The target is an archaeal CBS domain-containing protein. The site combines strand residues, including Ile11, Met38 and Asp107 to Val109, with nearby loops and a short stretch of helix.

Target sequence: MRVKELMSADIVTVPSGATMKGAAGQMLHNGVGSVIVMNDGTPAGIITEMDALRVGYGTNRPFENVPVWKVMSRPLVTIEPSKTIQTAIGRMEKQGVKKLPVVSGFDLVGMLTMSDIVRNHGELLTEARNLESGHGSRDPDEWRGNDD

Starting nanobody: QVQLVESGGGVVQTGDSLMLSCTVSGHTVSLRNTGWFRQTPRKQREFVAAILRGDGLEIYGNSVKGRFTVSRDNAKNMVYLRMNSLKPEDTAVYFCAVPSLGGGVVVSSSSYAYWGQGTQVTVSS

This is the structural model for those sequences.
């Protein structure tokens, strides 16, 4: 299974000149747990809900007074759409992240999250069972992948 | 100058299929990404699908994934959007678009510089 098969097109961005109020607003309005900080068309960093909690708890400042460039995670850790989910999980673990922007050449094309991988657990089990049975007695009624 | 013309829109019933075409001139379709967007009167443009320059990686919006297919015919310099299992919520004006050169956010309408005039798709209940 490849990154391009599980990645989401739900990419929400803010410009590097934005504040944490703008970033939090985009997360809330779009129902997403992270935003990508863009600098002149280039992905520069990521801000998560946990980053927003840390800012609110740790700085005692209104979000409108906290610039996103001071908060965002750098360098931005990405993955290519052709990579395997196993490679993506390994990169998430190595870098201590749960979300990977998906990049093809110069283009931001999607987002892959650990939650996306977990949600597709049933399809992964079905694929493993089919491989274990060997050569291709495949019953369509035995597919147990669930999309939530 | 890059020009885009959409065609193939119309009125169809729920569950029907429809194929839209995007005729491109002034540019070779394999050298730039081509995106499909749709708009209803009171909403911002929604990303539908894209096909990337070069090897033709296909990107789909979550609301259409598994139902729509984007494709490209390099010989005719055209991009297609095949829409299967149409629903009333698919009713919109559909646009094809091409970015300026360089990288961008494939799913973001702000990354696209050249737009067609759009074609209406109406899905009746």
């Amino acid at each position: 299974m490849r990154v391009k098969e599980l990645m989401s097109a739900d990419i929400v961005t803010v410009p590097s000149g934005a504040t944490m109020k703008g970033a939090a607003g985009q997360m809330l309005h779009n129902g997403v747990g992270s935003v990508i900080v863009m600098n002149d068309g280039t992905p520069a960093g990521i801000i998560t809900e946990m980053d927003a909690l840390r800012v609110g708890y740790g700085t005692n400042r209104p979000f409108e007074n906290v610039p996103v460039w001071k908060v965002m995670s750098r360098p931005l850790v990405t993955i290519e759409p052709s990579k395997t989910i196993q490679t993506a999980i390994g990169r998430m673990e190595k870098q201590g992240v749960k979300k990977l922007p998906v990049v093809s050449g110069f283009d931001l094309v999607g987002m892959l999250t650990m939650s996306d991988i977990v949600r597709n657990h049933g399809e992964l089990l079905t694929e493993a069972r089919n491989l274990e049975s060997g050569h291709g007695s495949r019953d369509p009624d035995e597919w147990r992948g669930n999309d939530d | 100058q890059v020009q885009l013309v959409e065609s193939g829109g119309g009125v169809v019933q729920t569950g029907d299929s429809l194929m839209l075409s995007c005729t491109v001139s002034g540019h070779t379709v394999s050298l730039r990404n081509t995106g499909w967007f749709r708009q209803t009167p009171r909403k911002q443009r929604e990303f539908v699908a894209a096909i990337l320059r070069g090897d033709g990686l296909e990107i789909y919006g979550n609301s259409v994934k598994g139902r729509f297919t984007v494709s490209r015919d390099n010989a005719k310099n055209m991009v297609y959007l095949r829409m299967n299992s149409l629903k009333p919520e698919d009713t919109a004006v559909y646009f094809c678009a091409v970015p300026s050169l360089g990288g961008g956010v494939v799913v973001s309408s702000s990354s696209y510089a050249y737009w067609g005039q759009g074609t209406q798709v109406t899905v009746s209940s």

Numbering is sequential along each chain and follows no antibody scheme. All structures and outcomes here are computed, and none has been confirmed by experiment.

At the outset, the binder's CDR3 pairs its backbone with target Leu108, while CDR1 and CDR2 both reach target Asp107. Each design is compared with the template, the best sequence so far.

We begin in CDR3 with Leu101 to Arg and Gly104 to His. Leu101 has no stable contact, while the Gly104 backbone hydrogen-bonds to target Asp107 and Leu108. With both introduced, the nanobody is predicted to bind more tightly, and this becomes the template. His104 bonds to the same partners and Arg101 finds none, so the contacts do not explain the gain.

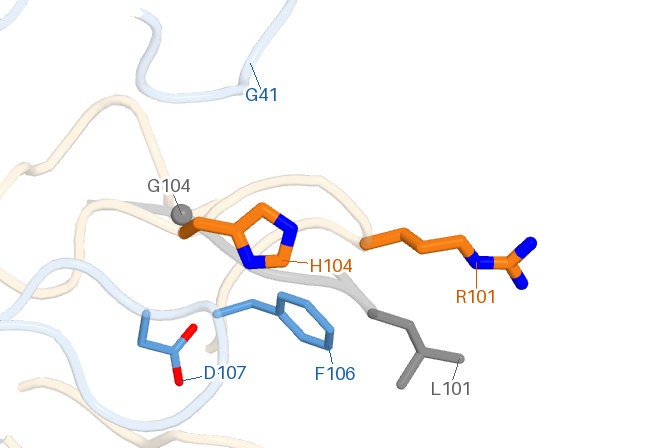
Gly104 to His and Leu101 to Arg with target Gly41, Phe106 and Asp107, old side chains in gray, new in orange and target residues in blue. Here and below, any dashes link polar atoms that lie close in one sampled model; the text counts only contacts that most of the models share.

Next come Arg53 to Tyr in CDR2 and Gly103 to Asn in CDR3. Arg53 forms a salt bridge with target Asp107, which Gly103 only grazes. Against the template, this design ranks far lower for predicted binding. It has no reliable pose; losing the charge pair or crowding the loop could be responsible.

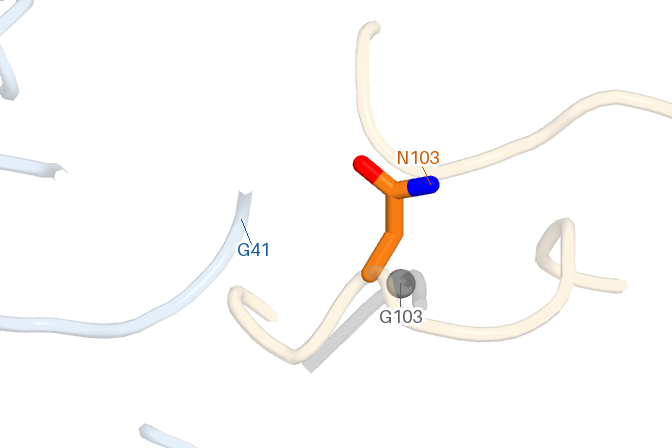
Gly103 to Asn beside target Gly41.

Arg53 to Tyr is then paired with His104 to Arg, replacing the salt bridge to target Asp107 and a residue bonded to Asp107 and Leu108. This is likely a large setback, again without a dependable pose. Suspicion falls on the shared Tyr53, although it is never tested alone.

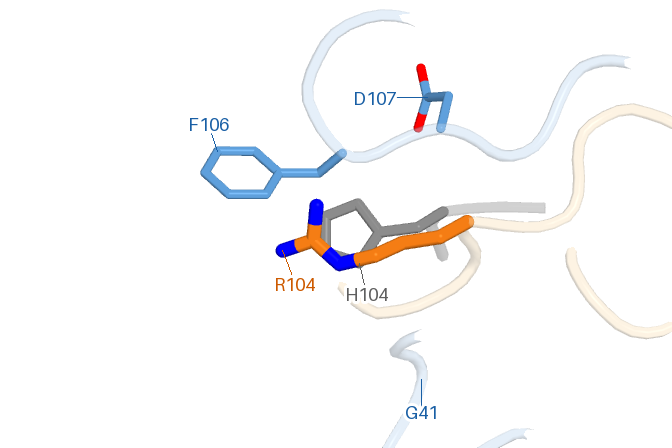
His104 to Arg with target Gly41, Phe106 and Asp107.

Ile59 to Met alters a CDR2 residue resting against target Met7 and Val109. Once it is introduced, modelled binding weakens. Met59 keeps both neighbours, but the binder's framework loses contacts with target Met7, Ser8 and Ala9. The compact, branched isoleucine may seat this face better.

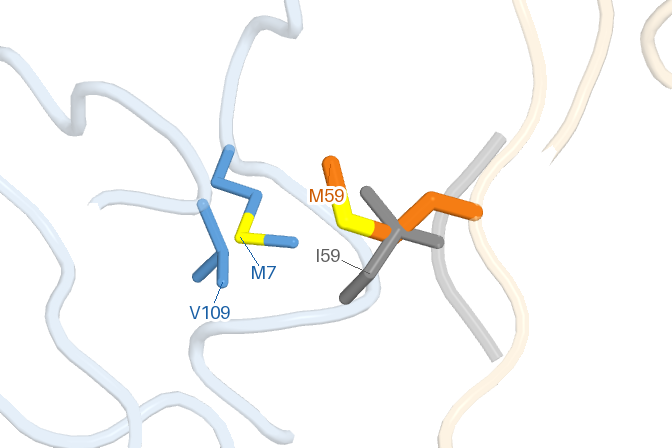
Ile59 to Met with target Met7 and Val109.

Leu57 to Phe and Val106 to Leu enlarge two hydrophobic residues. Leu57, in CDR2, touches target Pro81; Val106, in CDR3, lies against target Asp107 and Val109 and pairs with the Leu108 backbone. The design ranks far below the template in predicted binding. Phe57 adds target Lys4, while Leu106 keeps the pairing but loses Val109. Extra bulk probably fits poorly at one or both positions.

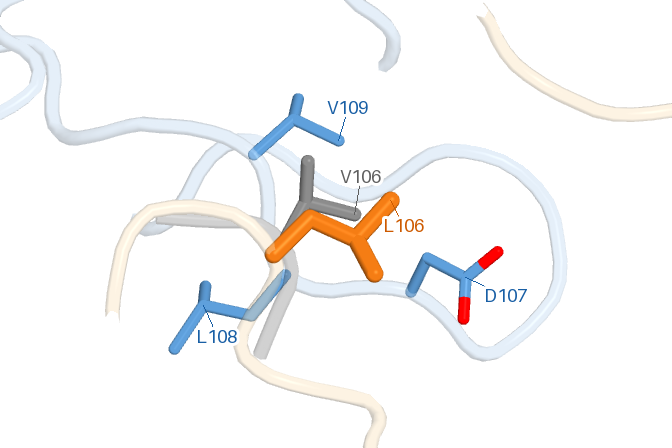
Val106 to Leu with target Asp107, Leu108 and Val109.

Asn33 to Tyr replaces a CDR1 residue that hydrogen-bonds to target Asp107. It is likely an improvement, and becomes the template. The ring lies against Asp107, whose salt bridge passes from binder Arg53 to Arg32, while binder Val106 loses touch with it. Binder Leu52 and Leu57 now reach target Val109, so the benefit may come from a resettled interface.

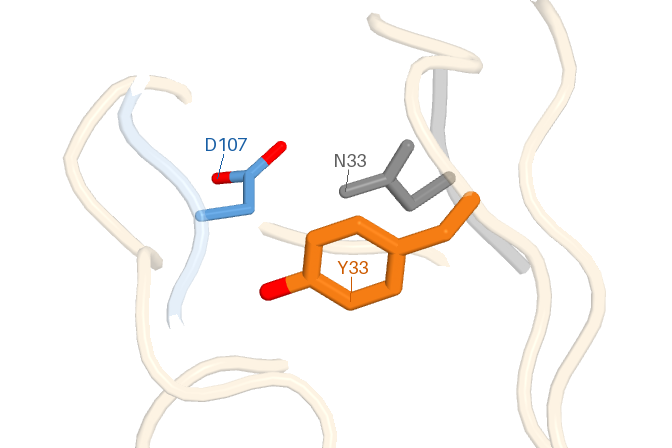
Asn33 to Tyr beside target Asp107.

Three CDR3 substitutions follow: His104 to Gly, Val107 to Ala and Ser111 to Thr. His104 contacts target Phe106, Asp107 and Leu108, Val107 covers target Ala9 and Ile11, and Ser111 has no lasting partner. Together they give a tighter predicted binder, and all are carried forward. Gly104 makes backbone bonds to target Gly41 and Leu108, and binder Gly103 bonds to Asp107. Ala107 keeps Ala9, binder Val105 takes over Ile11, and Thr111 stays free. Smaller side chains may let the loop settle closer, though no single substitution can be credited.

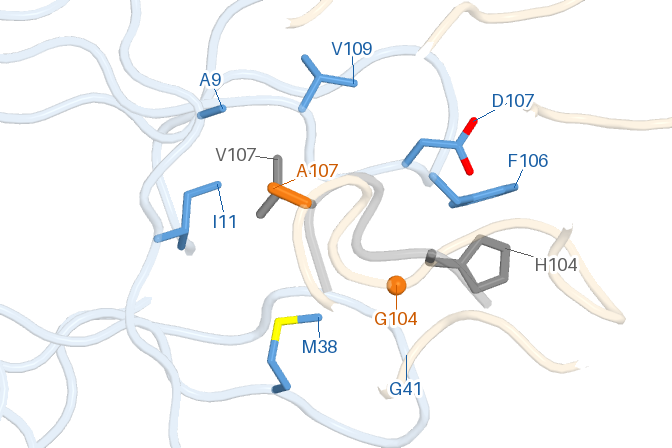
His104 to Gly and Val107 to Ala with target Ala9, Ile11, Gly41 and Asp107.

The next design combines Tyr33 to His, Ile59 to Arg and Arg101 to Lys. In this template Tyr33 touches target Asp107, Ile59 touches target Ala9 and Val109, and Arg101 has a salt bridge to target Asp40. Computed binding falls far below the template's, with no credible pose. A charge on Ile59's hydrophobic patch is a plausible cause, but is not isolated.

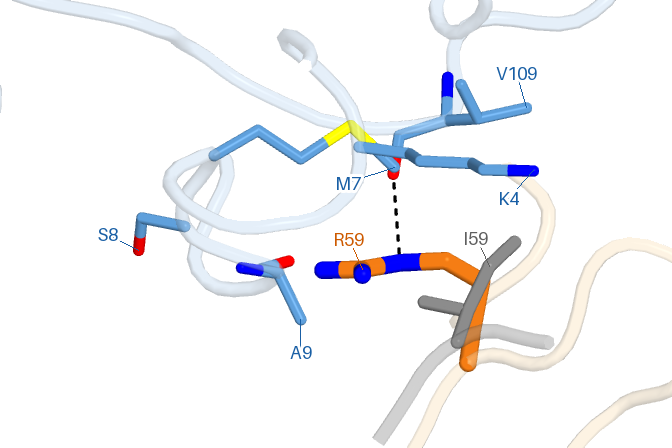
Ile59 to Arg with target Lys4, Met7, Ala9 and Val109.

Tyr33 to Asn removes the ring from target Asp107, alongside Ser110 to Glu and Ala113 to Gly at CDR3 positions without stable contacts. This is likely a wash, and the template stays. Asn33 regains its hydrogen bond and binder Val106 returns to Asp107, perhaps offsetting lost contacts from binder Arg32, Leu57 and Gly103.

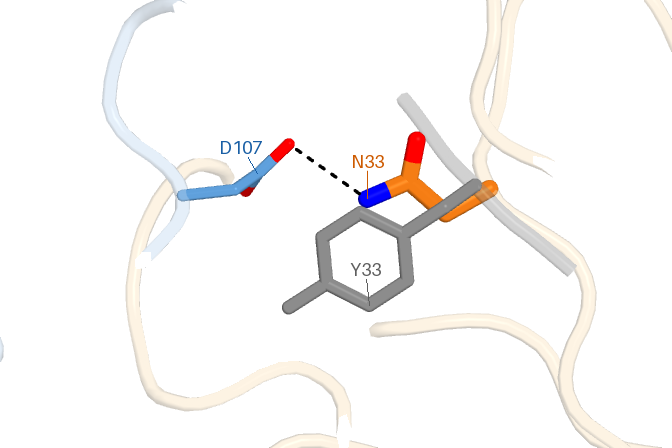
Tyr33 to Asn beside target Asp107.

Leu57 to Glu changes a side chain lying across target Lys4, Pro81 and Val109. Once it is introduced, predicted binding is far weaker and no convincing pose remains. Despite the nearby lysine, this patch appears to need nonpolar contact, and burying a carboxylate there would be costly.

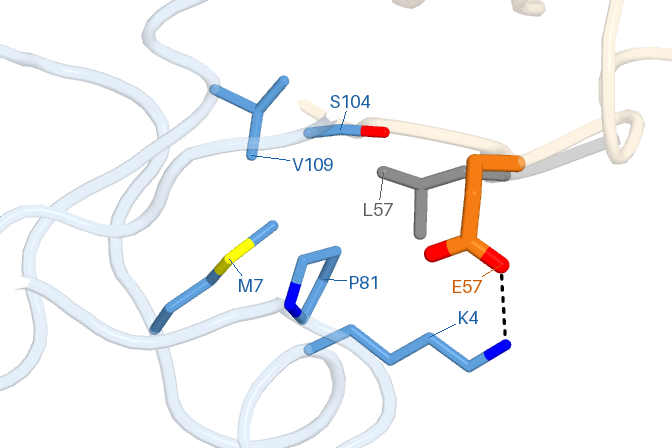
Leu57 to Glu with target Lys4, Pro81 and Val109.

Tyr33 to Asn, at target Asp107, now comes with Pro99 to Ala and Ser109 to Val, two CDR3 positions that make no regular contact. The design ranks about level with the template for predicted binding. Asn33 bonds to Asp107 and the salt bridge returns from binder Arg32 to Arg53, suggesting that either arrangement can serve.

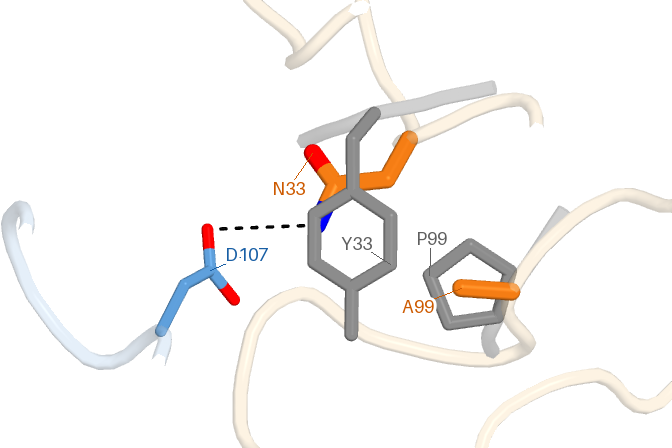
Tyr33 to Asn and Pro99 to Ala, with target Asp107.

Asp55 to Glu alters a CDR2 residue that brushes target Ser104, and Arg101 to Ile replaces the partner of target Asp40. The pair is likely a setback. Neither new residue holds a contact, and the missing salt bridge is the more probable cause.

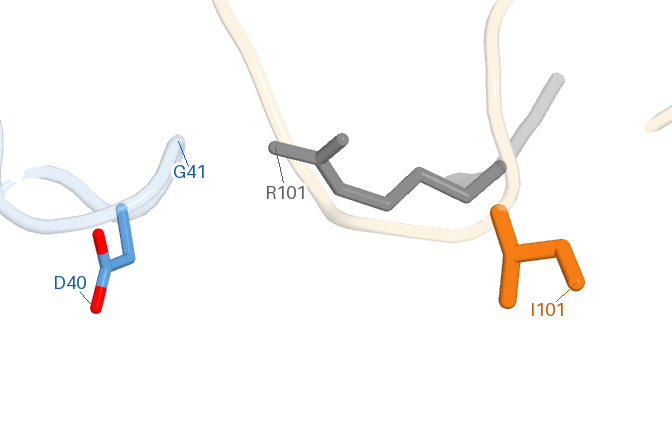
Arg101 to Ile with target Asp40 and Gly41.

Gly103 to Phe adds a ring where the binder's backbone bonds to target Asp107. With it, the nanobody is expected to bind more weakly. Phe103 meets target Phe106 but gives up its own backbone bond, although binder Tyr33 and Gly104 gain bonds to Asp107. The loop probably benefits from glycine's small size and conformational freedom.

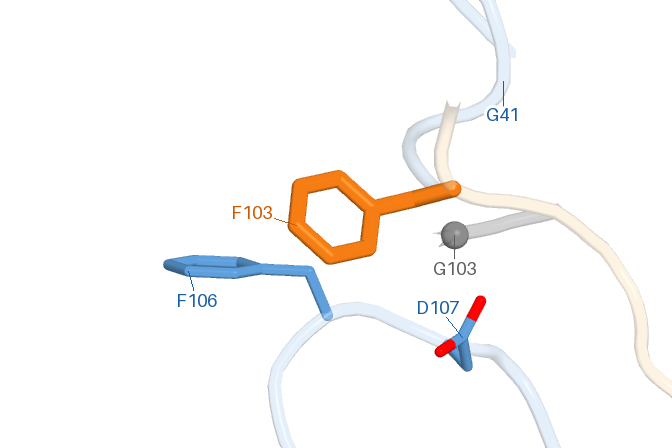
Gly103 to Phe with target Gly41, Phe106 and Asp107.

Leu52 to Thr, Ile59 to Tyr and Gly103 to Arg come together. Leu52 touches target Val109, Ile59 touches Ala9 and Val109, and Gly103 bonds to Asp107. This design ranks far lower for computed binding and lacks a trustworthy pose. Disturbing the hydrophobic cover of Val109, replacing the glycine, or both could account for it.

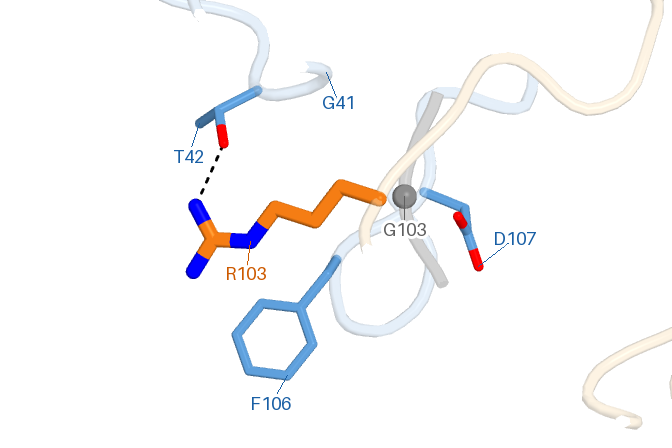
Gly103 to Arg with target Gly41, Thr42, Phe106 and Asp107.

Thr28 to Pro in CDR1 and Pro99 to Ala, both at positions without stable contacts, accompany Tyr33 to Asn at target Asp107. The combination is likely neutral. Asn33 again makes its hydrogen bond while binder Arg32 loses its salt bridge, so tyrosine seems dispensable in these backgrounds.

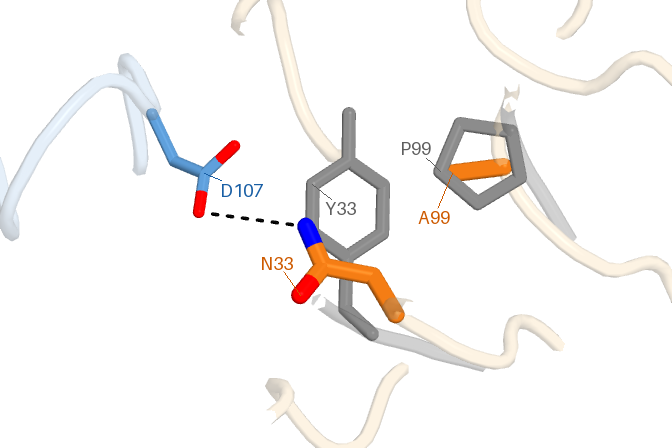
Tyr33 to Asn and Pro99 to Ala, with target Asp107.

Thr28 to Ser and Ala113 to Gly change two residues with no persistent hold on the target. Once they are introduced, predicted binding weakens. Neither gains a contact, and binder Arg32 loses target Asp107. That loss and Gly113 both occur in a neutral design too, so the cause is unclear.

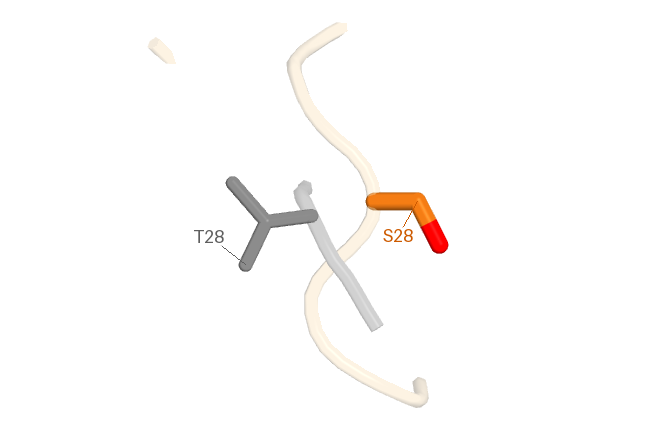
Thr28 to Ser, with no target residue close enough to be drawn.

The best design is therefore the template carrying Asn33 to Tyr, Leu101 to Arg, Val107 to Ala and Ser111 to Thr, with position 104 back at glycine. Its predicted binding is far better than the start's, and its modelled interface is moderately confident.

Its sequence is: QVQLVESGGGVVQTGDSLMLSCTVSGHTVSLRYTGWFRQTPRKQREFVAAILRGDGLEIYGNSVKGRFTVSRDNAKNMVYLRMNSLKPEDTAVYFCAVPSRGGGVVASSSTYAYWGQGTQVTVSS

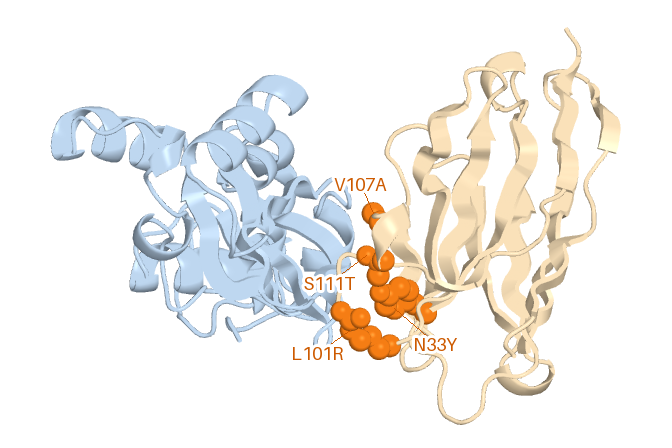
The whole final complex, with the target pale blue, the binder pale orange and side chains that differ from the start as orange spheres.

Against this target, the predictions favor a close-fitting CDR3 whose backbone pairs with target Leu108 through binder positions 104 and 106. They favor glycine at 103, and the best design has small residues at 104 and 107, with valines at 105 and 106 covering target Ile11, Met38 and Val109. Binder positions 52, 57 and 59 suit aliphatic side chains around target Val109, particularly leucine at 57 and isoleucine at 59.

The target's acidic residues appear to want arginines, with binder position 101 facing Asp40 and 32 or 53 facing Asp107, supported by tyrosine or asparagine at 33. The predictions argue against charge or extra bulk on the hydrophobic CDR2 face, a side chain at 103, and removing those arginines, though several of these warnings rest on combined substitutions.